User: The target is a MADS-box domain-containing protein from Solanoideae. Where does this 88-residue minibinder sit on it?

Target: MTSFSKKAQELATLCDVQVGIIIFGSEEMILWPSEPHVKQIVERYFSFPELERMNKLVRNVEYHEKMVEDQKESITKIEQKNEEKKMELLFNEVVKGKNIYELDVGELRGLTKLFALKKAQVEERKKQLHEHNQSIEGSDNNAQEKDDGHPKI

Starting binder: MPKLTRKDLKLFADFDPILKDAESDEDLVEAYKQMEGILELIIEAIKDKIAEMDEDDEDLEDYREVLREFESIKREIREEREELERNL

Folding the sequences together gives this model.
């Protein structure tokens, strides 16, 4: 009992929580650290503090998941930029007219992916320019600058 | 037939800034032309390599497949460029 209650006290201090112990004997209940303390804990429990603890736990998990997602996005962006740099360096060697005959088929397939990426970027820029021109005809300000966007505070 | 210089090919290495700063369809046409010129050089080099390979070379069909991929990409870019030029 004493060793058990010492461990319970250490847990309560370490985790900054209230601890109550109920031991069911054949004729009596034993309540540690005291009957009033255990009753107070039980009454707080039945006032639905569990729902609030569950909600706080869920929010902590959601926050952590968002942080992991943001890190994955950052890593993906860095990896994409690194791949683009590798392919740009390969193009610089091709421009020198020296390395293209030394490229294996795997490297050439990598270059097809680079050109597909660059083509998609041109197409995206084309869409942006055509939408922007339509927006200019209808508005004297862009959505990023005044209407939606920069907080004035 | 437009002929690309080494100066034109070097500009492709800075392609992202050029595309980001594009303000008109004329700028996009130039970006497409740069891509087409580099693709033509690559296609010619692959054709030369295939012409030097033995008919029983293990990699021959892989190089032919890659050649078809580059030719397809160049054709698509040319079609996009020509469409854009018609609207200038």
């Amino acid at each position: 009992m004493t060793s058990f209650s010492k461990k319970a006290q250490e847990l309560a201090t370490l985790c900054d929580v209230q601890v109550g112990i109920i031991i069911f004997g054949s004729e009596e209940m034993i309540l540690w650290p005291s009957e009033p303390h255990v009753k107070q804990i039980v009454e707080r429990y039945f006032s639905f503090p569990e729902l609030e603890r569950m909600n706080k736990l869920v929010r902590n998990v959601e926050y952590h998941e968002k942080m992991v997602e943001d890190q994955k996005e950052s890593i993906t962006k860095i990896e994409q930029k690194n791949e683009e740099k590798k392919m740009e360096l390969l193009f610089n060697e091709v421009v020198k007219g020296k390395n293209i005959y030394e490229l294996d088929v795997g490297e050439l397939r990598g270059l097809t992916k680079l050109f597909a990426l660059k083509k998609a970027q041109v197409e995206e820029r084309k869409k942006q320019l055509h939408e922007h021109n339509q927006s200019i005809e209808g508005s004297d300000n862009n959505a990023q600058e005044k209407d939606d966007g920069h907080p004035k505070i | 037939m437009p002929k690309l210089t080494r100066k034109d090919l070097k500009l492709f290495a800075d392609f992202d800034p050029i595309l980001k700063d594009a303000e008109s369809d004329e700028d996009l046409v130039e970006a497409y032309k740069q891509m087409e010129g580099i693709l033509e050089l690559i296609i010619e080099a692959i054709k030369d390599k295939i012409a030097e390979m033995d008919e029983d070379d293990e990699d021959l069909e892989d190089y032919r497949e890659v050649l078809r991929e580059f030719e397809s990409i160049k054709r698509e870019i040319r079609e996009e460029r020509e469409e854009l030029e018609r609207n200038l």

Advisor: Its three helices cover a mostly helical site running from target Glu88 to His130, where hydrophobic Phe91, Ile100, Leu108 and Phe115 lie among basic Arg109, Lys118, Lys119 and Arg125. All structures and binding effects here are computed predictions, not laboratory measurements.

User: Binder Phe12 rests on target Phe91 and Phe115, Ala13 grazes Asn92, and Val66 meets Val105, Leu108 and Arg109. How does the F12Y, A13R, V66H variant bind compared with the start?

Advisor: It is predicted to bind more weakly, so the start remains the incumbent, the best design so far. Tyr12 and Arg13 make no lasting contact, His66 loses target Val105, and the salt bridges to Arg109 disappear. Polar groups may suit these hydrophobic contacts poorly.

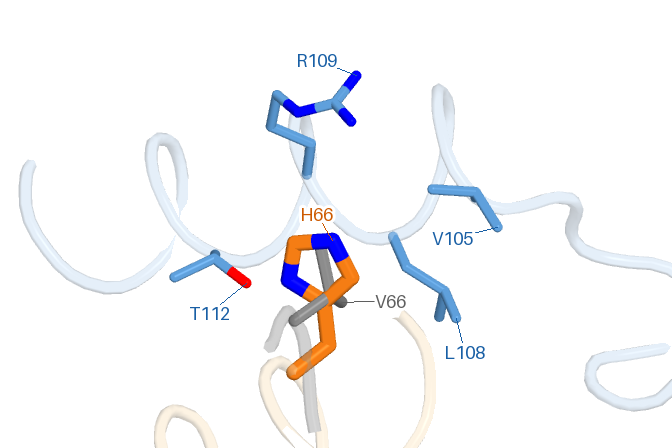
V66H near target Val105, Leu108, Arg109 and Thr112, with the old side chain gray, the new one orange and target residues blue. Only one of the repeated predictions is pictured each time, with dashes for its possible hydrogen bonds; some don't hold up in repeat predictions, and the text doesn't count them.

User: In binder helix 1, Ala13 grazes target Asn92, and Phe15 lies against Lys118 and Val122. Which binds more tightly, the A13R, F15K variant or the incumbent?

Advisor: Neither; they look equivalent in the prediction. Neither new side chain holds onto the target, suggesting that the Phe15 contacts are dispensable here.

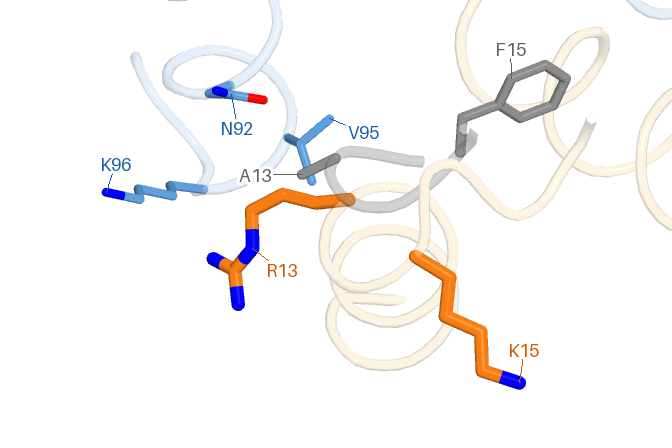
F15K and A13R with target Asn92, Val95 and Lys96, the old binder overlaid on the new pose.

User: Binder Lys20 and Leu41 only brush target Arg125 and Ile100, respectively, and Gln34 has no stable partner. Do K20E, Q34K and L41I weaken the interaction?

Advisor: No, the modelled interaction is essentially unaffected. The replacements stay just as peripheral, which probably explains why even a charge reversal is tolerated.

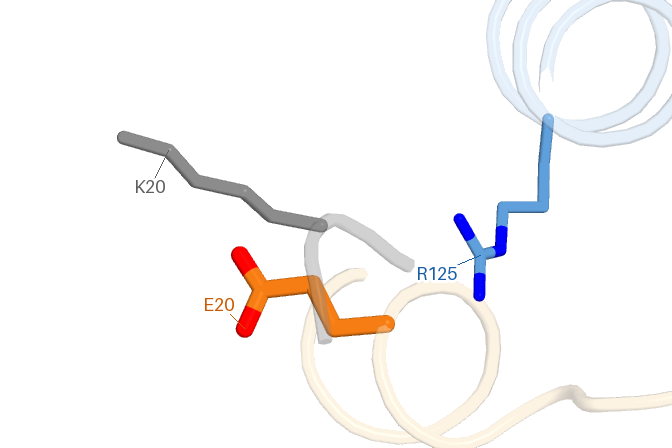
K20E beside target Arg125.

User: Binder Phe12 touches target Phe91 and Phe115, Ile46 touches Leu108, and Ile73 touches Thr112 and Phe115. Describe how the F12Y, I46T, I73S variant binds.

Advisor: It is expected to bind just as the incumbent does. All three positions lose most or all of their packing. New contacts from binder Leu28 to target Val122 and Glu69 to Thr112 may compensate.

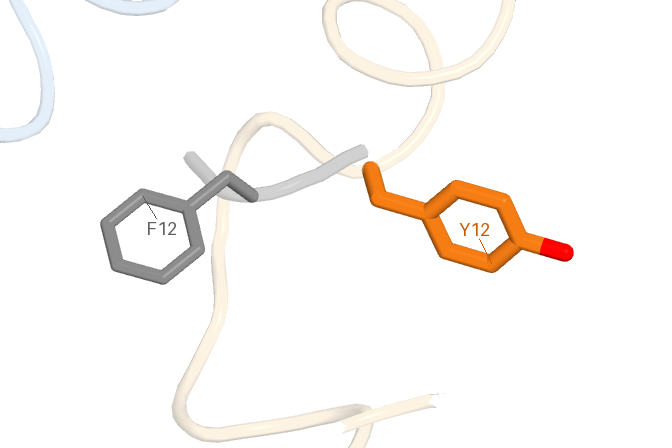
F12Y, with the old binder overlaid on the new pose.

User: Binder Arg6 hydrogen-bonds to the target's Lys96 backbone and Asp25 to His130, while Asp62 touches Val105 and pairs with Arg109. Which binds more tightly, the R6W, D25M, D62N variant or the incumbent?

Advisor: Neither has a predicted edge. Trp6 only skims target Val95, but Met25 lies against Lys126 and His130, and Asn62 replaces the salt bridge with a hydrogen bond. These exchanges may balance out.

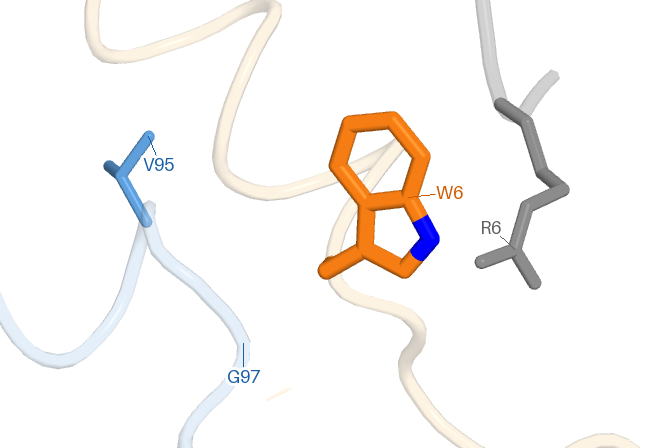
R6W near target Val95 and Gly97, with the old binder superimposed on the new pose.

User: Binder Lys10 brushes target Val95, Leu28 sits against Arg125, Lys126 and Leu129, and Glu65 pairs with Arg109. Do K10R, L28I and E65L weaken the interaction?

Advisor: No, computed binding is about the same, although the pose shifts. Arg10 and Ile28 keep the old contacts. Leu65 gives up the salt bridge, which therefore seems inessential.

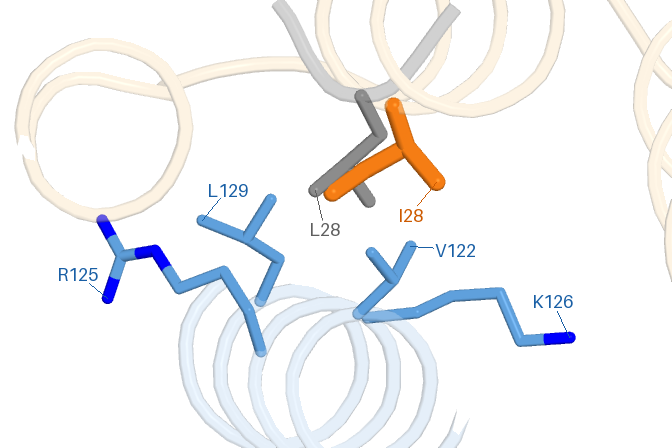
L28I among target Val122, Arg125, Lys126 and Leu129.

User: Binder Phe15 contacts target Lys118 and Val122, and Lys20 skims Arg125. How does the F15Y, K20T variant compare?

Advisor: Its predicted binding matches the incumbent's. Tyr15 disengages, Thr20 stays marginal, and binder Leu19 loses target Gln121 and Arg125. This part of helix 1 appears forgiving.

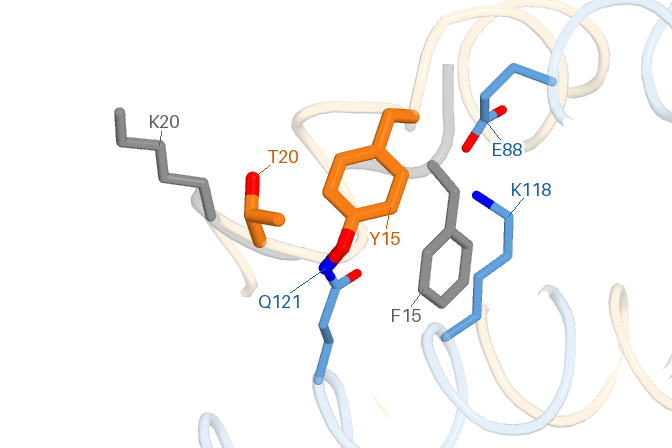
F15Y and K20T with target Glu88, Lys118 and Gln121, the old binder overlaid on the new pose.

User: Binder Ile46 meets target Leu108, and Asp62 meets Val105 and Arg109. Which binds more tightly, the I46A, D62N variant or the incumbent?

Advisor: Neither; they are modelled as equivalent. Ala46 is apparently too short to reach target Leu108, and Asn62 keeps only Val105. The remaining contacts around this patch may suffice.

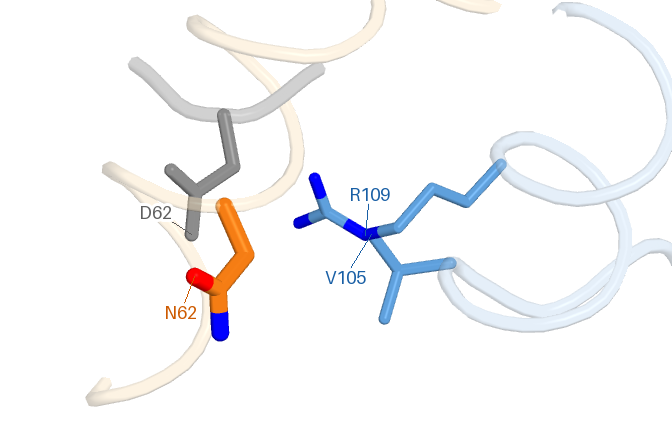
D62N beside target Val105 and Arg109.

User: In binder helix 2, Met35 lies on target Phe115, Lys118 and Lys119, and Ala45 on Ile100 and Tyr101. Do M35L and A45L weaken the interaction?

Advisor: No, the predicted interaction is essentially unchanged, and the start is still the incumbent. Leu35 loses target Lys119, while Leu45 loses Tyr101, and binder Asp48 no longer hydrogen-bonds to that tyrosine. New packing, including binder Pro2 on target Tyr101 and Phe12 on Val94, may offset that.

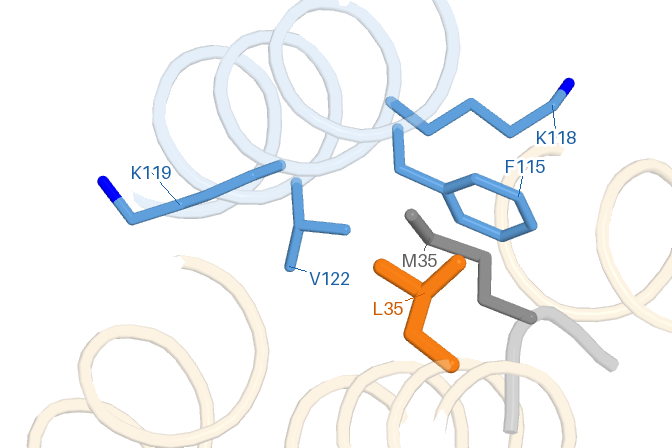
M35L among target Phe115, Lys118, Lys119 and Val122.

User: Binder Phe12 rests on target Phe91 and Phe115, Ala13 grazes Asn92, and Glu76 forms a salt bridge with Lys119. Describe how the F12M, A13F, E76Q variant binds compared with the incumbent.

Advisor: It is expected to bind about as well. Met12 keeps both target phenylalanines and adds Leu114, so a flexible hydrophobic chain can apparently stand in for the ring. Phe13 reaches target Glu88 and Phe91, while Gln76 still touches Lys119 but has no charge to pair with it. The added packing and the lost salt bridge may cancel.

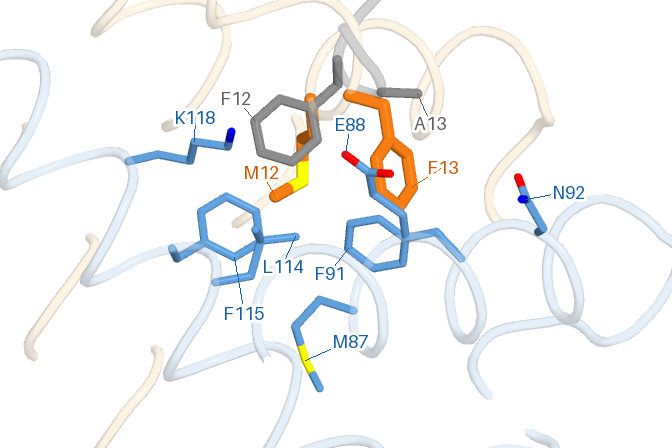
F12M and A13F near target Glu88, Phe91, Asn92, Leu114 and Phe115.

User: Pro2, in the binder's opening loop, has no steady partner, while Met35 touches target Phe115, Lys118 and Lys119. Which binds more tightly, the P2K, M35L variant or the incumbent?

Advisor: The variant is predicted to, and it becomes the incumbent, carrying both mutations forward. Lys2 lies against target Tyr101 and uses its own backbone to hydrogen-bond to Asn99, while Leu35 keeps Phe115 and Lys118. Replacing proline frees the backbone, which may let the loop settle onto the target, though neither mutation is tested alone.

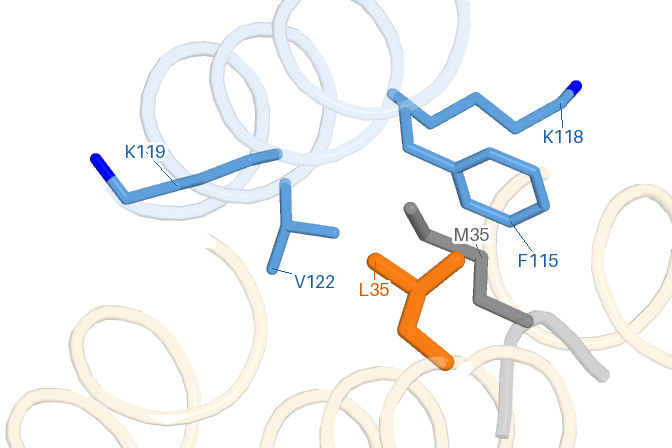
M35L beside target Phe115, Lys118, Lys119 and Val122.

User: Binder Pro17 has no lasting contact, Tyr32 leans on target Val122, and Val66 now meets Leu108 and Arg109. Do P17Y, Y32L and V66I weaken the interaction?

Advisor: Yes, they weaken the modelled interaction. Tyr17 finds no partner, Leu32 keeps target Val122, and Ile66 even adds Val105, so the local contacts don't explain it. The cost may lie in the opening loop, where binder Lys2 lets go of target Asn99 and Tyr101, and Leu4 of Ile100.

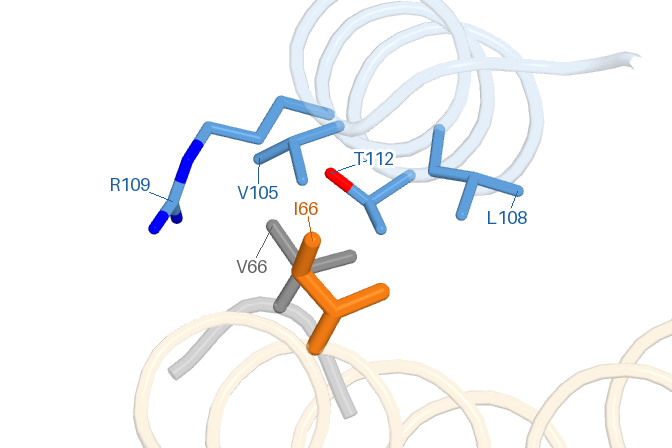
V66I near target Val105, Leu108, Arg109 and Thr112.

User: Binder Ser24, in a loop, skims target Leu129, Ala45 sits on Ile100 and Tyr101, and Val66 on Leu108 and Arg109. How does the S24N, A45L, V66I variant bind?

Advisor: It is predicted to bind more weakly than the incumbent. Asn24 stays marginal, Leu45 keeps only target Ile100, and Ile66 adds Val105. Hydrogen bonds from binder Lys2 to target Asn99 and from Tyr63 to the Val105 backbone disappear. Extra bulk at positions 45 and 66 may hold the neighbouring residues away from the target.

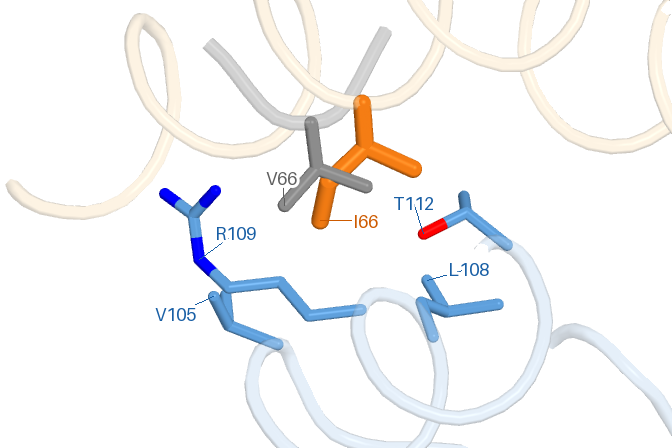
V66I with target Val105, Leu108, Arg109 and Thr112.

User: Binder Leu19 touches target Gln121, Val122 and Arg125, and Ile42, in helix 2, touches Phe115. Which binds more tightly, the L19M, I42P variant or the incumbent?

Advisor: The incumbent does, in the prediction. Met19 loses target Arg125, whereas Pro42 keeps Phe115 and adds Ile100. Proline lacks the backbone hydrogen-bond donor that a helix relies on, so a disturbed helix 2 is a plausible cause, but the two mutations can't be separated.

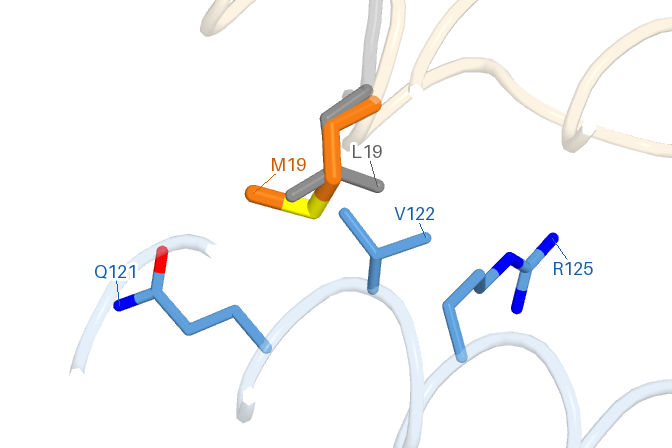
L19M beside target Gln121, Val122 and Arg125.

User: Binder Ala13 now brushes target Val95, while Tyr63 lies against Val105 and Leu108 and hydrogen-bonds to the Val105 backbone. Do A13L and Y63E weaken the interaction?

Advisor: Yes, computed binding is weaker. Leu13 settles against target Val95, but Glu63 retains only the packing on Val105, and binder Lys2 loses both its partners. A charged carboxylate is probably a poor substitute for an aromatic ring on this hydrophobic patch.

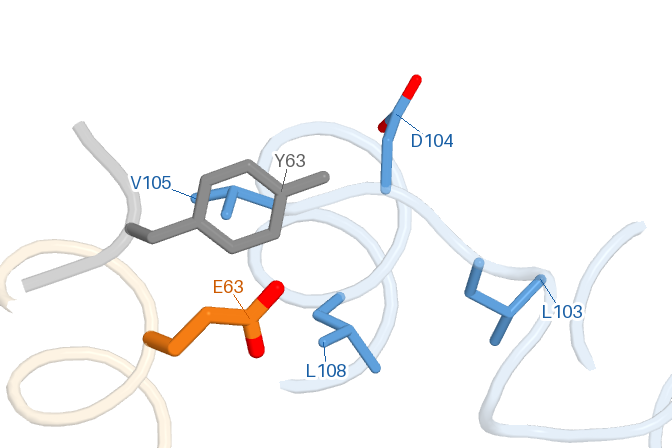
Y63E near target Leu103, Asp104, Val105 and Leu108.

User: The backbone of binder Ala22, in the loop after helix 1, hydrogen-bonds to target Arg125. In helix 3, Ile77 touches target Lys119, and Glu80 pairs with that lysine while sitting close to Glu123. Describe how the A22M, I77A, E80L variant binds.

Advisor: It is predicted to bind more tightly, and all three mutations pass into the new incumbent. Met22 keeps the hydrogen bond and adds packing on target Val122 and Arg125, and binder Glu23 gains a salt bridge to that arginine. Ala77 hardly reaches target Lys119, while Leu80 rests on Glu123 with no like charge to repel it. Both the fuller loop contact and the relieved repulsion may contribute.

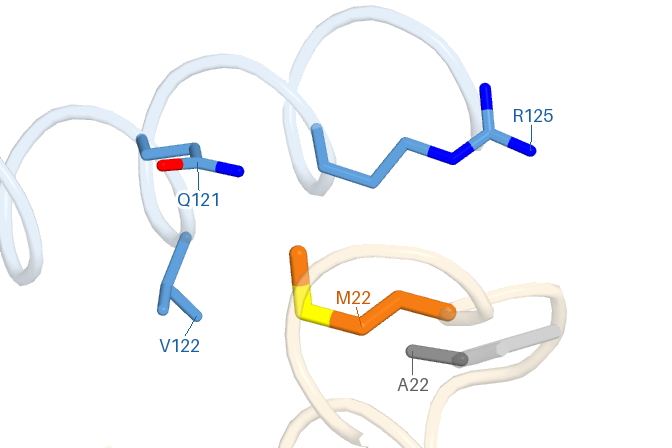
A22M beside target Gln121, Val122 and Arg125.

User: Binder Phe12 now rests on target Phe91 and Val94, and Asp62 touches Val105 and pairs with Arg109. Which binds more tightly, the F12Y, D62F variant or the incumbent?

Advisor: The incumbent does, by a wide predicted margin. Tyr12 only grazes target Val95, Phe62 keeps Val105 without the salt bridge, and binder Lys2 and Leu4 lose their contacts. Tyr12 leaves target Phe91 in every variant that has it, perhaps because its hydroxyl resists burial. One of those variants holds level, though, so this large drop may reflect several losses together.

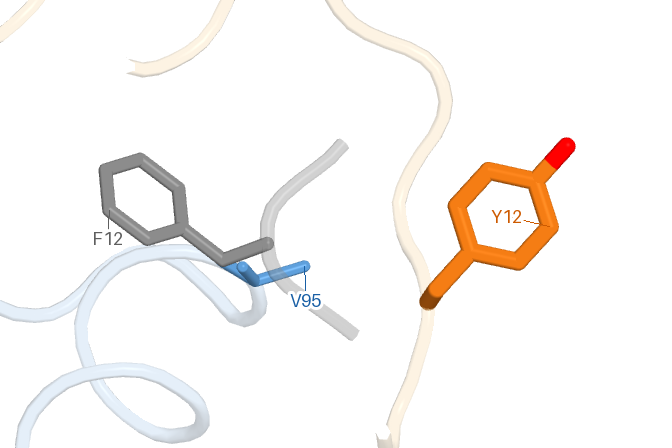
F12Y near target Val95, with the old binder overlaid on the new pose.

User: Binder Leu4, in the opening loop, lies against target Ile100, and Glu83, in helix 3, skims Lys126. Do L4T and E83W weaken the interaction?

Advisor: Yes, the modelled interaction is far weaker. Thr4 has no stable contact, Trp83 stays marginal, and further away binder Phe15 loses target Phe115, Leu19 loses Lys118, and Glu23 loses Arg125. The smaller, more polar threonine may release an anchor that helps position helix 1, although a role for Trp83 can't be excluded.

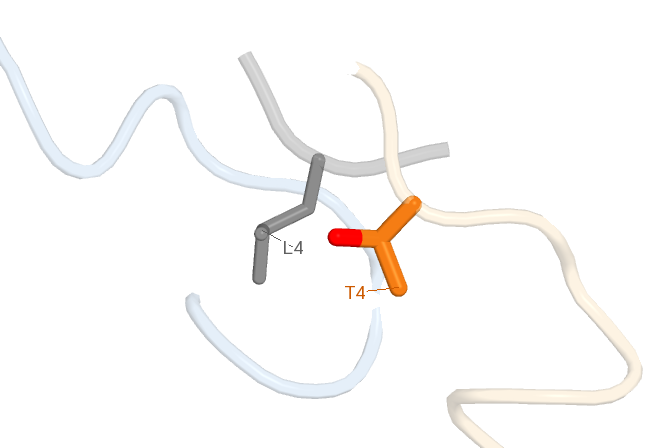
L4T, with the old binder superimposed on the new pose.

User: Which design comes out best overall?

Advisor: The one carrying P2K, A22M, M35L, I77A and E80L. It is predicted to bind far better than the start, and its interface is modelled with confidence.

Final binder: MKKLTRKDLKLFADFDPILKDMESDEDLVEAYKQLEGILELIIEAIKDKIAEMDEDDEDLEDYREVLREFESIKREARELREELERNL

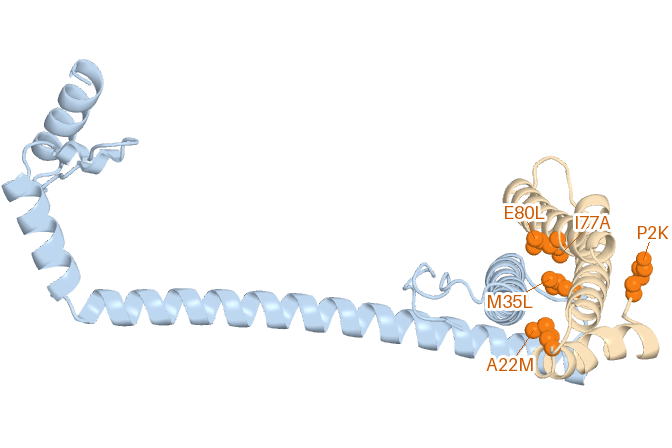
The final complex, with the target pale blue, the binder pale orange and the side chains that differ from the start as orange spheres.

User: What does this target want from a binder?

Advisor: The predictions favor a hydrophobic centre. Binder Phe15, Leu35, Ile38, Leu39 and Ile42 surround target Phe115, while binder Tyr63, Val66 and Phe70 cover target Leu108. Position 12 suits a nonpolar side chain, phenylalanine or methionine, against target Phe91.

They also favor loops that engage the target: binder Lys2 and Leu4 along target Asn99 to Tyr101, and binder Met22 on target Val122 and Arg125. Acidic binder residues 16, 23, 62, 65 and 76 pair with the target's lysines and arginines, although several of those salt bridges look individually expendable. Beside target Glu123, the favored design has an uncharged residue at position 80.

The predictions argue against a small polar residue at binder position 4, proline at 42, a carboxylate at 63 and larger replacements for Val66, and they give tyrosine at 12 no advantage. Each warning is an inference, because the mutations come in groups. A recurring feature of the variants predicted to be weaker is an opening loop that loses its hold on the target, even when the mutations lie elsewhere.